Target: 6,7-dimethyl-8-ribityllumazine synthase. Sequence: MSKSLKIAIVASRFNDLLVEKLIQSSIDTLKENNCSEESIDIFRVSGAFELPLIAKKVGESRKYDGIIALGAVIRGATPHFDYICAETTAGISRVSIDLGIPIGFGVLTCDTMNQAIERSGDGSGNKGVEATLATLEMIKTIESL
Binder, starting design and first current lead: DREEEFLEMYDQLEEEVPGMSDEEVERLARNVESIIRSSRYADNEEVRKLFEQMLDMIKNRSR

In silico complex, binder last:
């Protein structure tokens, strides 16, 4: 018997025009999958580099069945693009494994602004939608063990 | 802050748009419209004007 899911969204503010769309798309996807808005908490941080730490703190609370990490990093607009993307990805993965909590990866890491905009549009190609569905699937898989 | 973010996006797209096909330009414009429609900035008149300028630049790239 499954209970109502409690989900946290952790989202960076850099490129917030895109990240706000990712957040709303994630929320809409959660609501389409029986997750009420009251069951969704949103935490904002400055940039993608801060996402692993907030995910760790949120996950350590043990209040959530899953976490969705959202952000946008675009080459050329961000010094040290490769390092930020690598550290963000690795850090989020480590938190997920260490805490045993699913964390959906919805951080855009794009070479151009157009590529990032394309992954922030309507439909299933939206990175926020993809990360949300992956998180929900992982929650189900873990519960079935 | 918000104005600076819009101007940065505008500047980056202005560099990218000349290399796009007509189909790519149309898709970009639709995605930009989708983003502003979902934004809490949609009701800010100054921000809307910046987005209209951005859409105009995108659609008129071959001037």
């Amino acid at each position: 018997m499954s209970k109502s899911l409690k989900i946290a969204i952790v989202a960076s503010r850099f490129n917030d025009l895109l990240v706000e769309k990712l957040i709303q798309s994630s929320i809409d996807t959660l609501k389409e999958n029986n997750c009420s808005e009251e069951s969704i908490d949103i935490f904002r941080v400055s940039g993608a580099f801060e996402l692993p730490l907030i995910a760790k703190k949120v996950g350590e609370s043990r209040k959530y069945d899953g976490i969705i990490a959202l952000g946008a990093v675009i080459r050329g607009a961000t010094p040290h693009f490769d390092y930020i993307c690598a550290e963000t990805t690795a850090g989020i993965s480590r938190v997920s494994i260490d805490l045993g909590i699913p964390i959906g990866f919805g951080v855009l890491t794009c070479d151009t602004m157009n590529q990032a905009i394309e992954r922030s549009g309507d439909g299933s190609g939206n990175k926020g939608v993809e990360a949300t569905l992956a998180t929900l699937e992982m929650i189900k898989t873990i519960e079935s063990l | 802050d918000r104005e600076e973010e819009f101007l940065e996006m505008y500047d980056q797209l202005e560099e990218e748009v000349p290399g796009m096909s007509d189909e790519e330009v149309e898709r970009l414009a639709r995605n930009v419209e989708s983003i502003i429609r979902s934004s809490r900035y949609a009701d800010n008149e100054e921000v809307r004007k910046l987005f209209e300028q951005m859409l105009d630049m995108i659609k008129n790239r071959s001037r």
All structures and verdicts here are computed: a structure prediction model scored each change in binding, and nothing was measured in the lab.

Problem: In helix 1, binder E5 lies against target D16 and L17 and hydrogen-bonds to the backbone of L17. In helix 2, binder L28 lies against target I117. Is E5R/L28F harmful or helpful to the complex with the target?
Solution: Harmful, by a large predicted margin; the starting design remains the current lead. R5 forms a salt bridge with target D16 but no longer touches L17, while F28 still meets I117. The new charge pair probably doesn't repay the lost backbone bond, though the two substitutions were tried together.

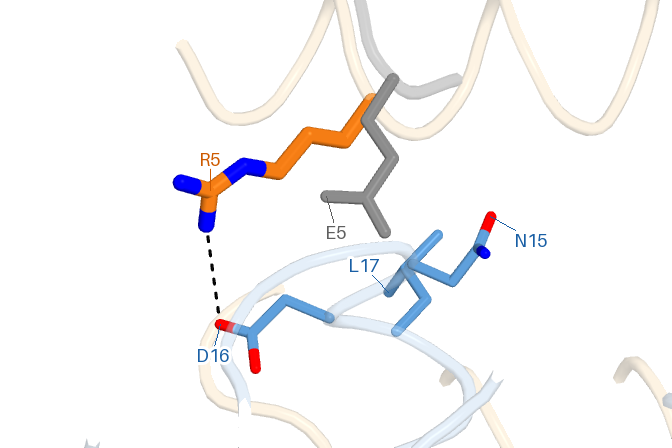
Close-up of E5R, with the old side chain in gray, the new one in orange and target residues N15, D16 and L17 in blue. The close-ups each come from a single predicted structure, whose polar contacts are dashed; the text goes by what most predictions agree on, which may be fewer bonds.

Problem: Binder M9, in helix 1, rests among target L17, L18, M113 and I117. R37, in helix 2, forms a salt bridge with target D122, and Y41, in the loop before helix 3, covers target L17. Any predicted binding benefit from M9I/R37Q/Y41P?
Solution: None. It's a large predicted liability, and the current lead stands. I9 keeps only M113, and neither Q37 nor P41 holds a steady target contact. Contact shrinks at all three positions, which likely explains the loss without singling one out.

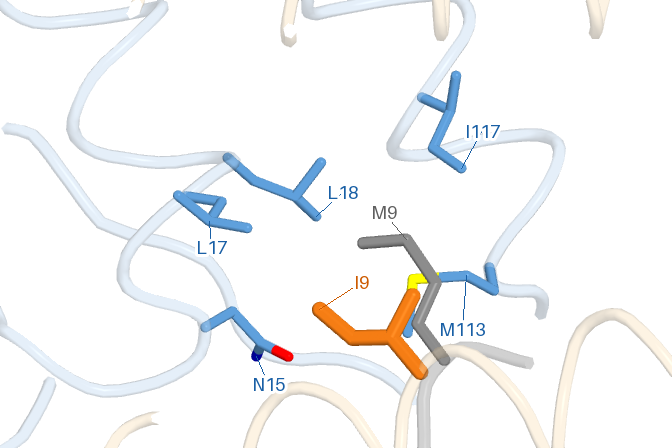
Close-up of M9I, with target residues N15, L17, L18, M113 and I117.

Problem: Binder L13, in helix 1, sits against target M113 and I117. I35, in helix 2, touches target K21, I117 and S120. Estimate whether L13F/I35M improves, impairs, or maintains binding.
Solution: Likely impairs, with a large predicted drop; the lead is unchanged. F13 keeps both old neighbours and adds target N114, while M35 keeps only I117. The contacts don't fully explain the size of the loss. Phenylalanine's extra bulk may suit this spot less well than leucine.

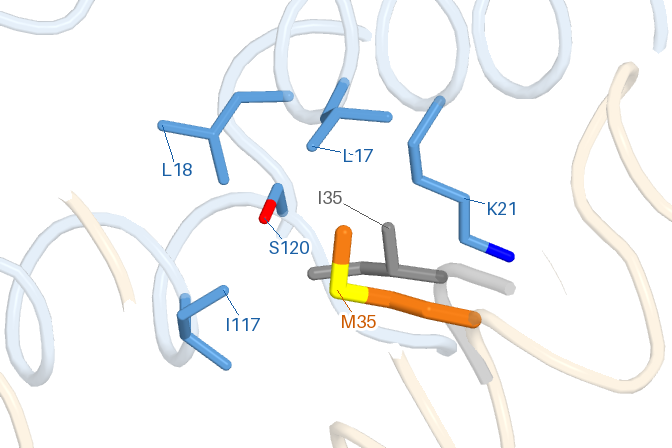
Close-up of I35M, with target residues L17, L18, K21, I117 and S120.

Problem: Binder F6, in helix 1, covers target L17. I35 touches K21, I117 and S120 as before. R40, in the loop before helix 3, pairs with target D16 and E20 and lies near the binder's own R44. Predict the outcome of F6Y/I35L/R40K on complex formation with the target.
Solution: Predicted to leave complex formation about unaffected, so the substitutions are not carried forward. Y6 still covers L17, L35 shifts to target L18, and K40 keeps its salt bridge with E20 but not D16. These are mild swaps: aromatic for aromatic, aliphatic for aliphatic, positive for positive.

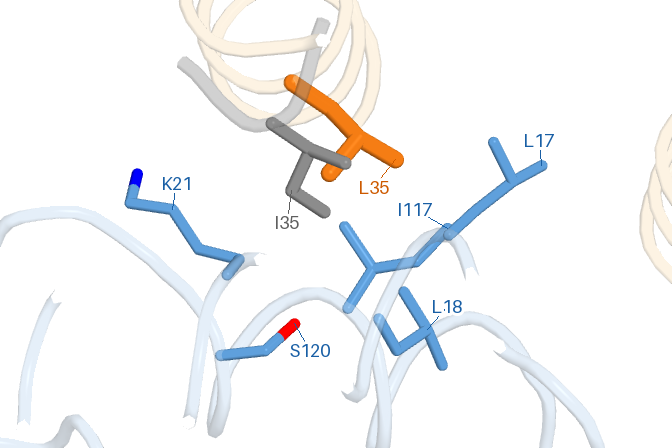
Close-up of I35L, with target residues L17, L18, K21, I117 and S120.

Problem: The same F6 and R40 change again, along with L28, which rests on target I117. I would be grateful to learn whether the F6M/L28F/R40E variant is expected to keep, gain or lose binding to the target.
Solution: Likely to lose binding, and by a lot; the lead stays. M6 still meets L17 and F28 still meets I117, but E40 now sits near target E20. Two negative charges side by side probably repel, making R40E the likeliest culprit, though not an isolated one.

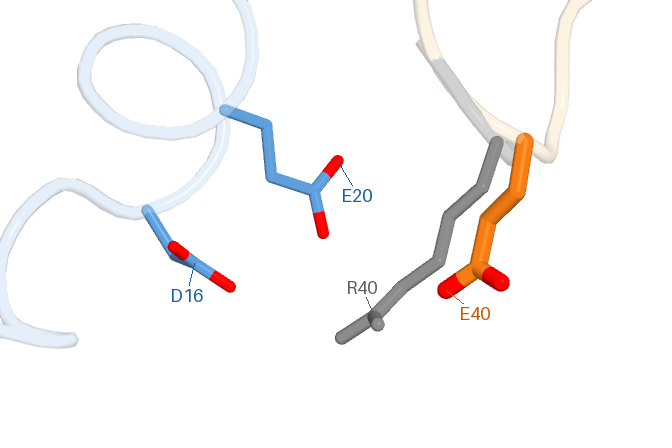
Close-up of R40E, with target residues D16 and E20.

Problem: Binder L13 again sits against target M113 and I117. F51, in helix 3, has no steady target contact. I wonder if you could help me understand the predicted effect of L13R/F51Y on how well the binder recognises the target.
Solution: Recognition suffers badly in the prediction, and the lead is kept. The model doesn't settle on a reliable placement for this candidate, so its new contacts can't be read. A positive charge is probably unwelcome where leucine met greasy side chains.

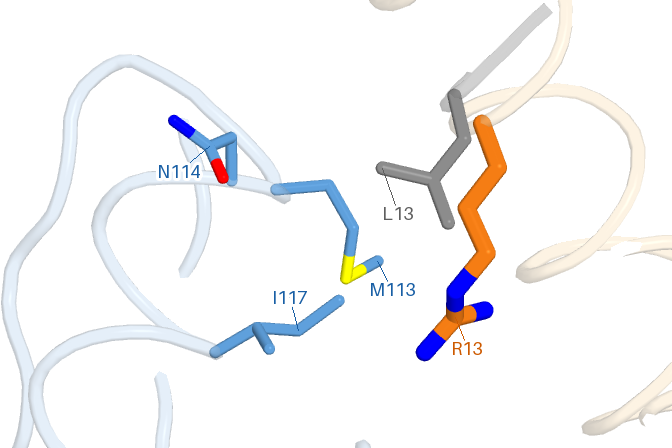
Close-up of L13R laid onto the earlier design's pose, with target residues M113, N114 and I117.

Problem: Binder E8, in helix 1, has no steady target contact. In the loop before helix 3, S39 only grazes target L17 and E20, while R40 pairs with D16 and E20. Is E8R/S39K/R40P harmful or helpful to the complex with the target?
Solution: Helpful, by a clear predicted margin. All three substitutions are carried forward in a new current lead. R8 lies against target F14, K39 reaches Q24, and P40 gives up its salt bridges to rest on E20, K21 and Q24. The wider contact may explain the gain, but the three can't be ranked.

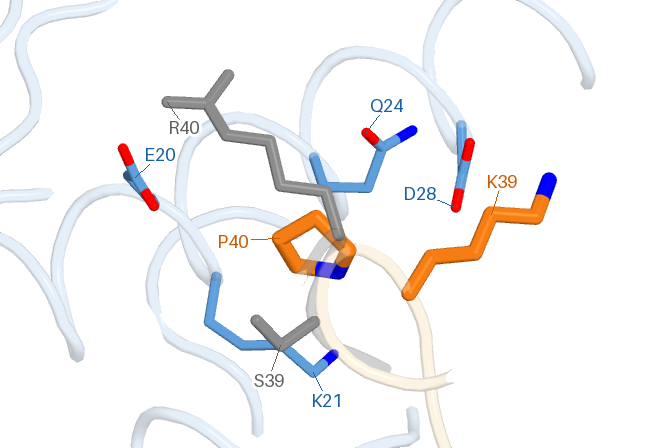
Close-up of R40P and S39K, with the old binder laid onto the new pose and target residues E20, K21, Q24 and D28.

Problem: In this lead, binder L13 touches target M113, N114 and I117. N31, in helix 2, grazes I117 and E118. Y41 covers L17 and hydrogen-bonds to its backbone and to E20. Any predicted binding benefit from L13Y/N31V/Y41F?
Solution: None. It's a large predicted liability, and the lead stays. Y13 keeps L13's neighbours and V31 settles more firmly on its own. F41 touches L17, E20 and K21 but, without a hydroxyl, loses both hydrogen bonds. That loss may matter, though it isn't isolated.

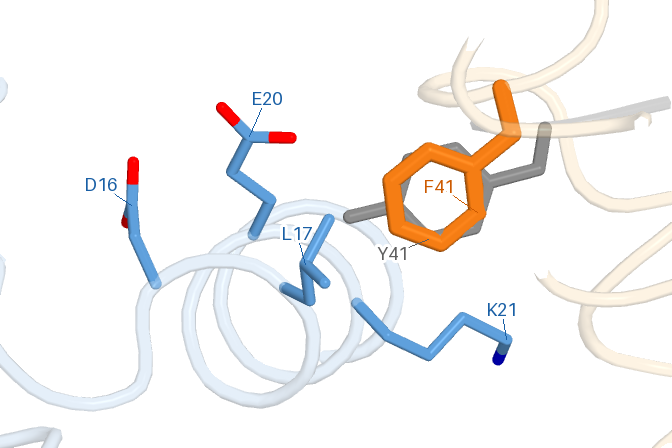
Close-up of Y41F, with target residues D16, L17, E20 and K21.

Problem: Binder E16, near the end of helix 1, rests on target T112 and M113 and hydrogen-bonds to the backbone of M113 and N114. In the loop, S38 hydrogen-bonds to K21, and Y41 is bonded as before. Estimate whether E16R/S38D/Y41E improves, impairs, or maintains binding.
Solution: Likely impairs, with a large predicted loss; nothing is carried forward. D38 gains a salt bridge with K21, but R16 keeps only T112, and E41 sits near target E20, like charge facing like. The lost contacts and that repulsion probably outweigh the new pair.

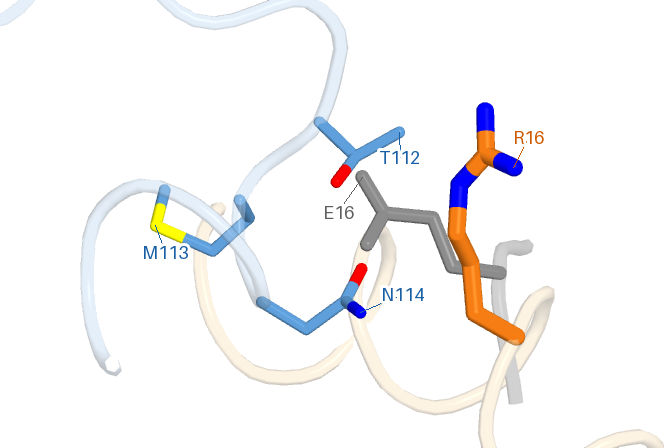
Close-up of E16R, with target residues T112, M113 and N114.

Problem: E16 keeps the contacts just described, and binder P40 rests on target E20, K21 and Q24. Predict the outcome of E16W/P40A on complex formation with the target.
Solution: Complex formation is predicted to be strongly disfavoured, and the lead holds. W16 touches T112 but loses M113 and the backbone bonds, while A40 loses only K21. A large aromatic group probably can't stand in for the charged glutamate, although P40A may contribute.

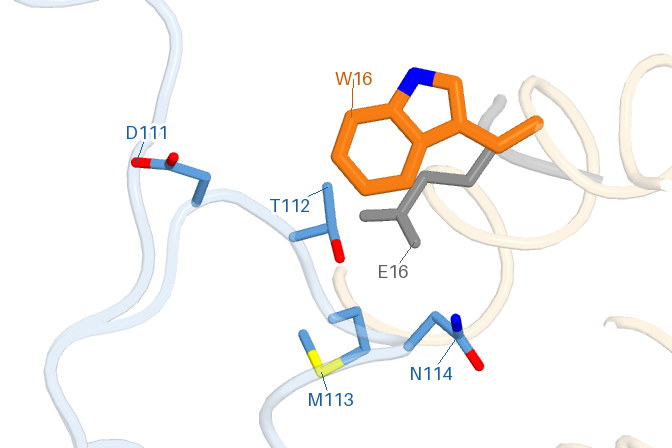
Close-up of E16W, with target residues D111, T112, M113 and N114.

Problem: In the current lead, binder E5 rests on target N15 and L17 and hydrogen-bonds to the backbone of N15. P40 is as before. I would be grateful to learn whether the E5L/P40S variant is expected to keep, gain or lose binding to the target.
Solution: Likely to lose binding, by a large margin; the lead is unchanged. L5 only grazes N15 and D16, while S40 hydrogen-bonds to the backbone of E20 and still touches K21 and Q24. Leucine's side chain can't hydrogen-bond, which probably hurts at position 5.

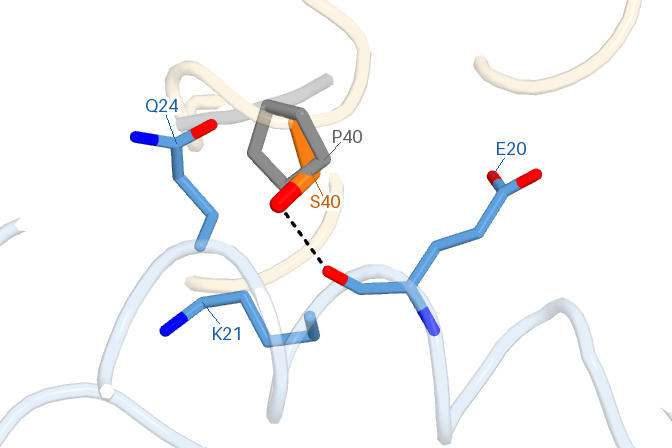
Close-up of P40S, with target residues E20, K21 and Q24.

Problem: Binder F6 now only grazes target L17, R8 lies against F14, and L28 rests on N114 and I117. I wonder if you could help me understand the predicted effect of F6W/R8E/L28M on how well the binder recognises the target.
Solution: Recognition suffers greatly in the prediction, and the lead is kept. W6 gains a hydrogen bond to D16 and a firmer hold on L17, but E8 has no steady contact and M28 loses I117. The contacts don't clearly explain so large a drop.

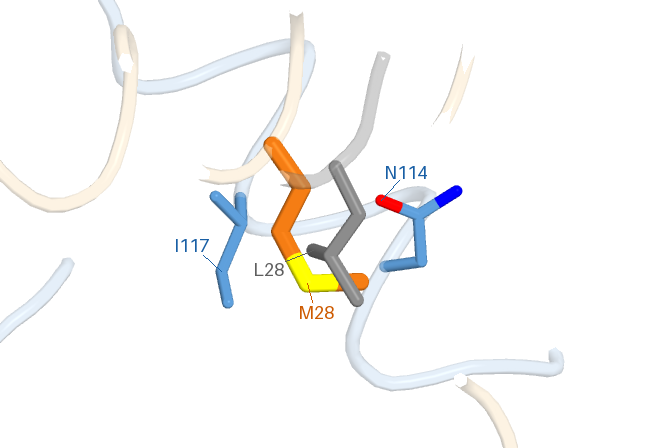
Close-up of L28M, with target residues N114 and I117.

Problem: F6 grazes L17, and E16 holds target T112, M113 and the backbone of M113 and N114. I35 grazes L18, I117, S120 and G121. Is F6Q/E16D/I35M harmful or helpful to the complex with the target?
Solution: Harmful, with a large predicted loss; the lead stays. Q6 rests on L17 and M35 on S120. D16 of the binder keeps both backbone bonds and T112 but no longer lies against M113. Its shorter side chain may be part of the reason, but three changes are mixed here.

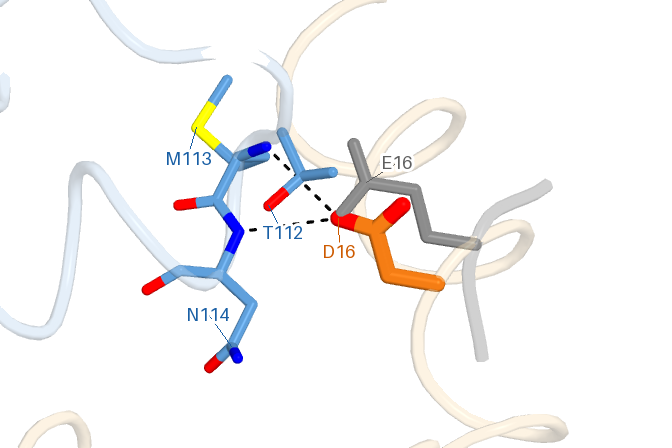
Close-up of E16D, with target residues T112, M113 and N114.

Problem: Binder E5 and E16, both in helix 1, each hydrogen-bond to target backbone: E5 at N15, E16 at M113 and N114. Any predicted binding benefit from E5M/E16N?
Solution: None. It's a large predicted liability, and the lead stands. M5 rests on N15 and D16 without the backbone bond, and N16 merely grazes T112, M113 and N114. Losing both negative charges and their bonds is the likely reason.

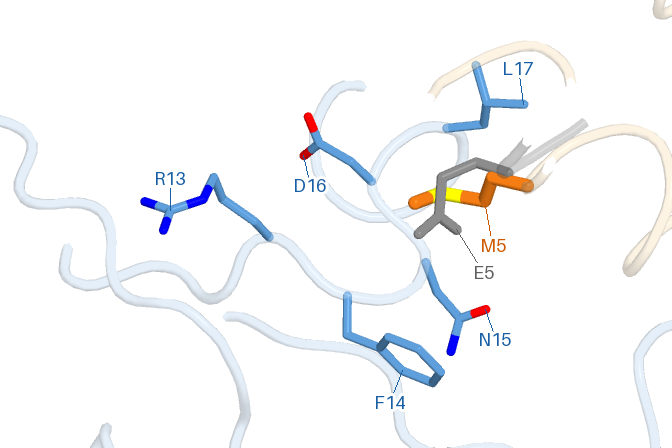
Close-up of E5M, with target residues R13, F14, N15, D16 and L17.

Problem: Binder R8 lies against target F14, and L13 against M113, N114 and I117. Estimate whether R8Q/L13A improves, impairs, or maintains binding.
Solution: Likely impairs, again by a large predicted margin; the lead is unchanged. Q8 has no steady contact, and A13 keeps only a hydrogen bond from its own backbone to N114. Alanine is probably too small to replace leucine's greasy contact.

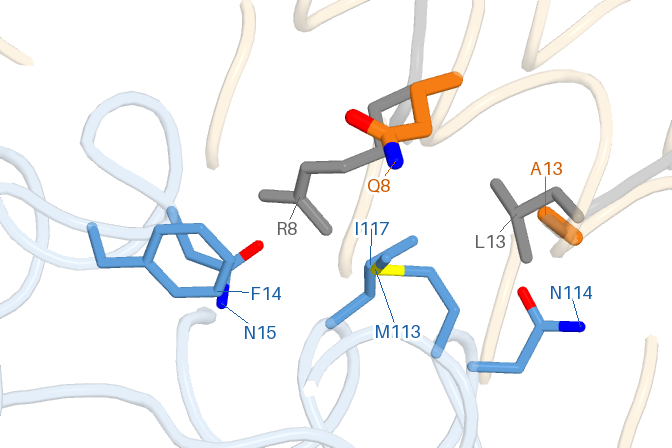
Close-up of L13A and R8Q, with target residues F14, N15, M113, N114 and I117.

Problem: Binder R2, at the start of helix 1, touches target L17 and forms a salt bridge with E20. E5 bonds to the backbone of N15, and R8 lies against F14. Predict the outcome of R2N/E5S/R8S on complex formation with the target.
Solution: Predicted to leave complex formation about unaffected, so the lead is kept. N2 grazes L17 and S8 grazes N15, both weaker than before. S5 rests on L17 and hydrogen-bonds to the backbone of D16 and L17, which may offset those losses.

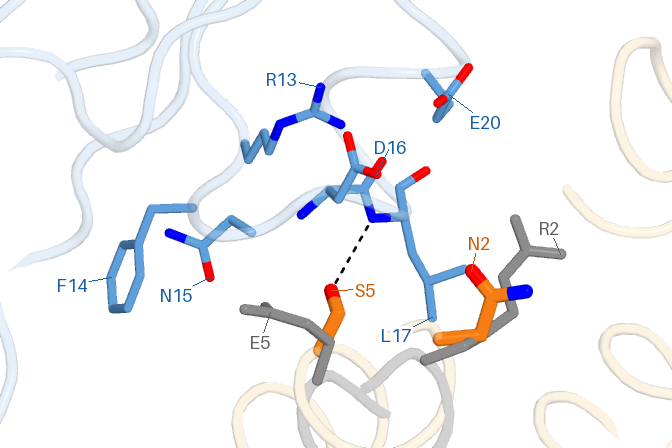
Close-up of E5S and R2N, with target residues R13, F14, N15, D16, L17 and E20.

Problem: E5 is as before, and binder Q12, in helix 1, rests on target M113 and hydrogen-bonds to the backbone of R75. I would be grateful to learn whether the E5D/Q12M variant is expected to keep, gain or lose binding to the target.
Solution: Likely to gain binding, by a clear predicted margin. Both substitutions are carried forward in a new current lead. D5 bonds to the backbone of N15 and D16 and touches both, plus L17. M12 trades its hydrogen bond for greasy contact with I74 and M113. Either or both may be responsible.

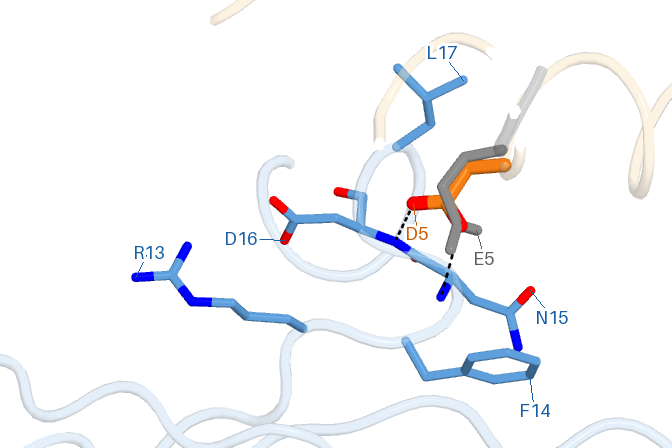
Close-up of E5D, with target residues R13, F14, N15, D16 and L17.

Problem: Binder M12 rests on target I74 and M113, N31 grazes I117 and E118, and Y41 covers L17 with hydrogen bonds to its backbone and to E20. I wonder if you could help me understand the predicted effect of M12W/N31F/Y41H on how well the binder recognises the target.
Solution: Recognition suffers badly in the prediction, and the lead is kept. No trustworthy placement emerges, so the contacts can't explain why. Added bulk at positions 12 and 31 is one possible cause.

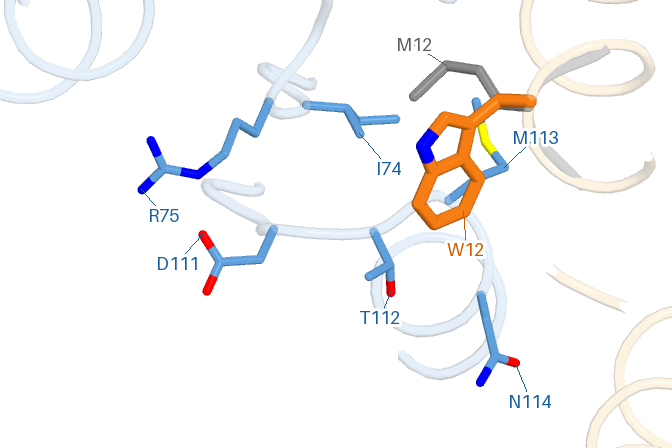
Close-up of M12W laid onto the earlier design's pose, with target residues I74, R75, D111, T112, M113 and N114.

The overall best is therefore the lead carrying E5D, E8R, Q12M, S39K and R40P, predicted to bind far better than the starting design: DREEDFLRMYDMLEEEVPGMSDEEVERLARNVESIIRSKPYADNEEVRKLFEQMLDMIKNRSR

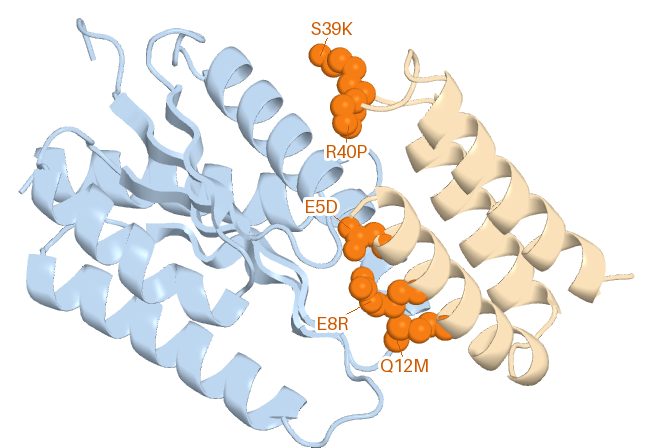
The whole final complex, with the target in pale blue, the binder in pale orange and the side chains that differ from the start as orange spheres.

What does this target want from a binder? The predictions favor a helix 1 that pairs greasy side chains with a few well-placed acids. Position 5 wants a small or acidic side chain that bonds to the backbone around target N15 to L17; arginine, leucine and methionine all appear in losing candidates. Position 16 favors glutamate, since every replacement loses its firm contact with M113. Position 13 favors leucine, with larger, smaller and charged versions all faring badly. M9 and M12 suit the greasy patch of L17, L18, I74, M113 and I117. Position 8 is less clear: arginine is in the best design, yet serine came through in a neutral candidate.

In helix 2, L28, V32 and I35 supply further greasy contact, and S34 bonds to the backbone of D122. In the loop, K39 suits the side of the target bearing Q24 and D28, P40 rests on E20, K21 and Q24, and Y41 is best left alone. Avoid acids at 40 and 41, close to target E20. A new salt bridge is no guarantee: several losing candidates gained one. Nearly all these lessons come from substitutions made together, so they are leanings, not rules.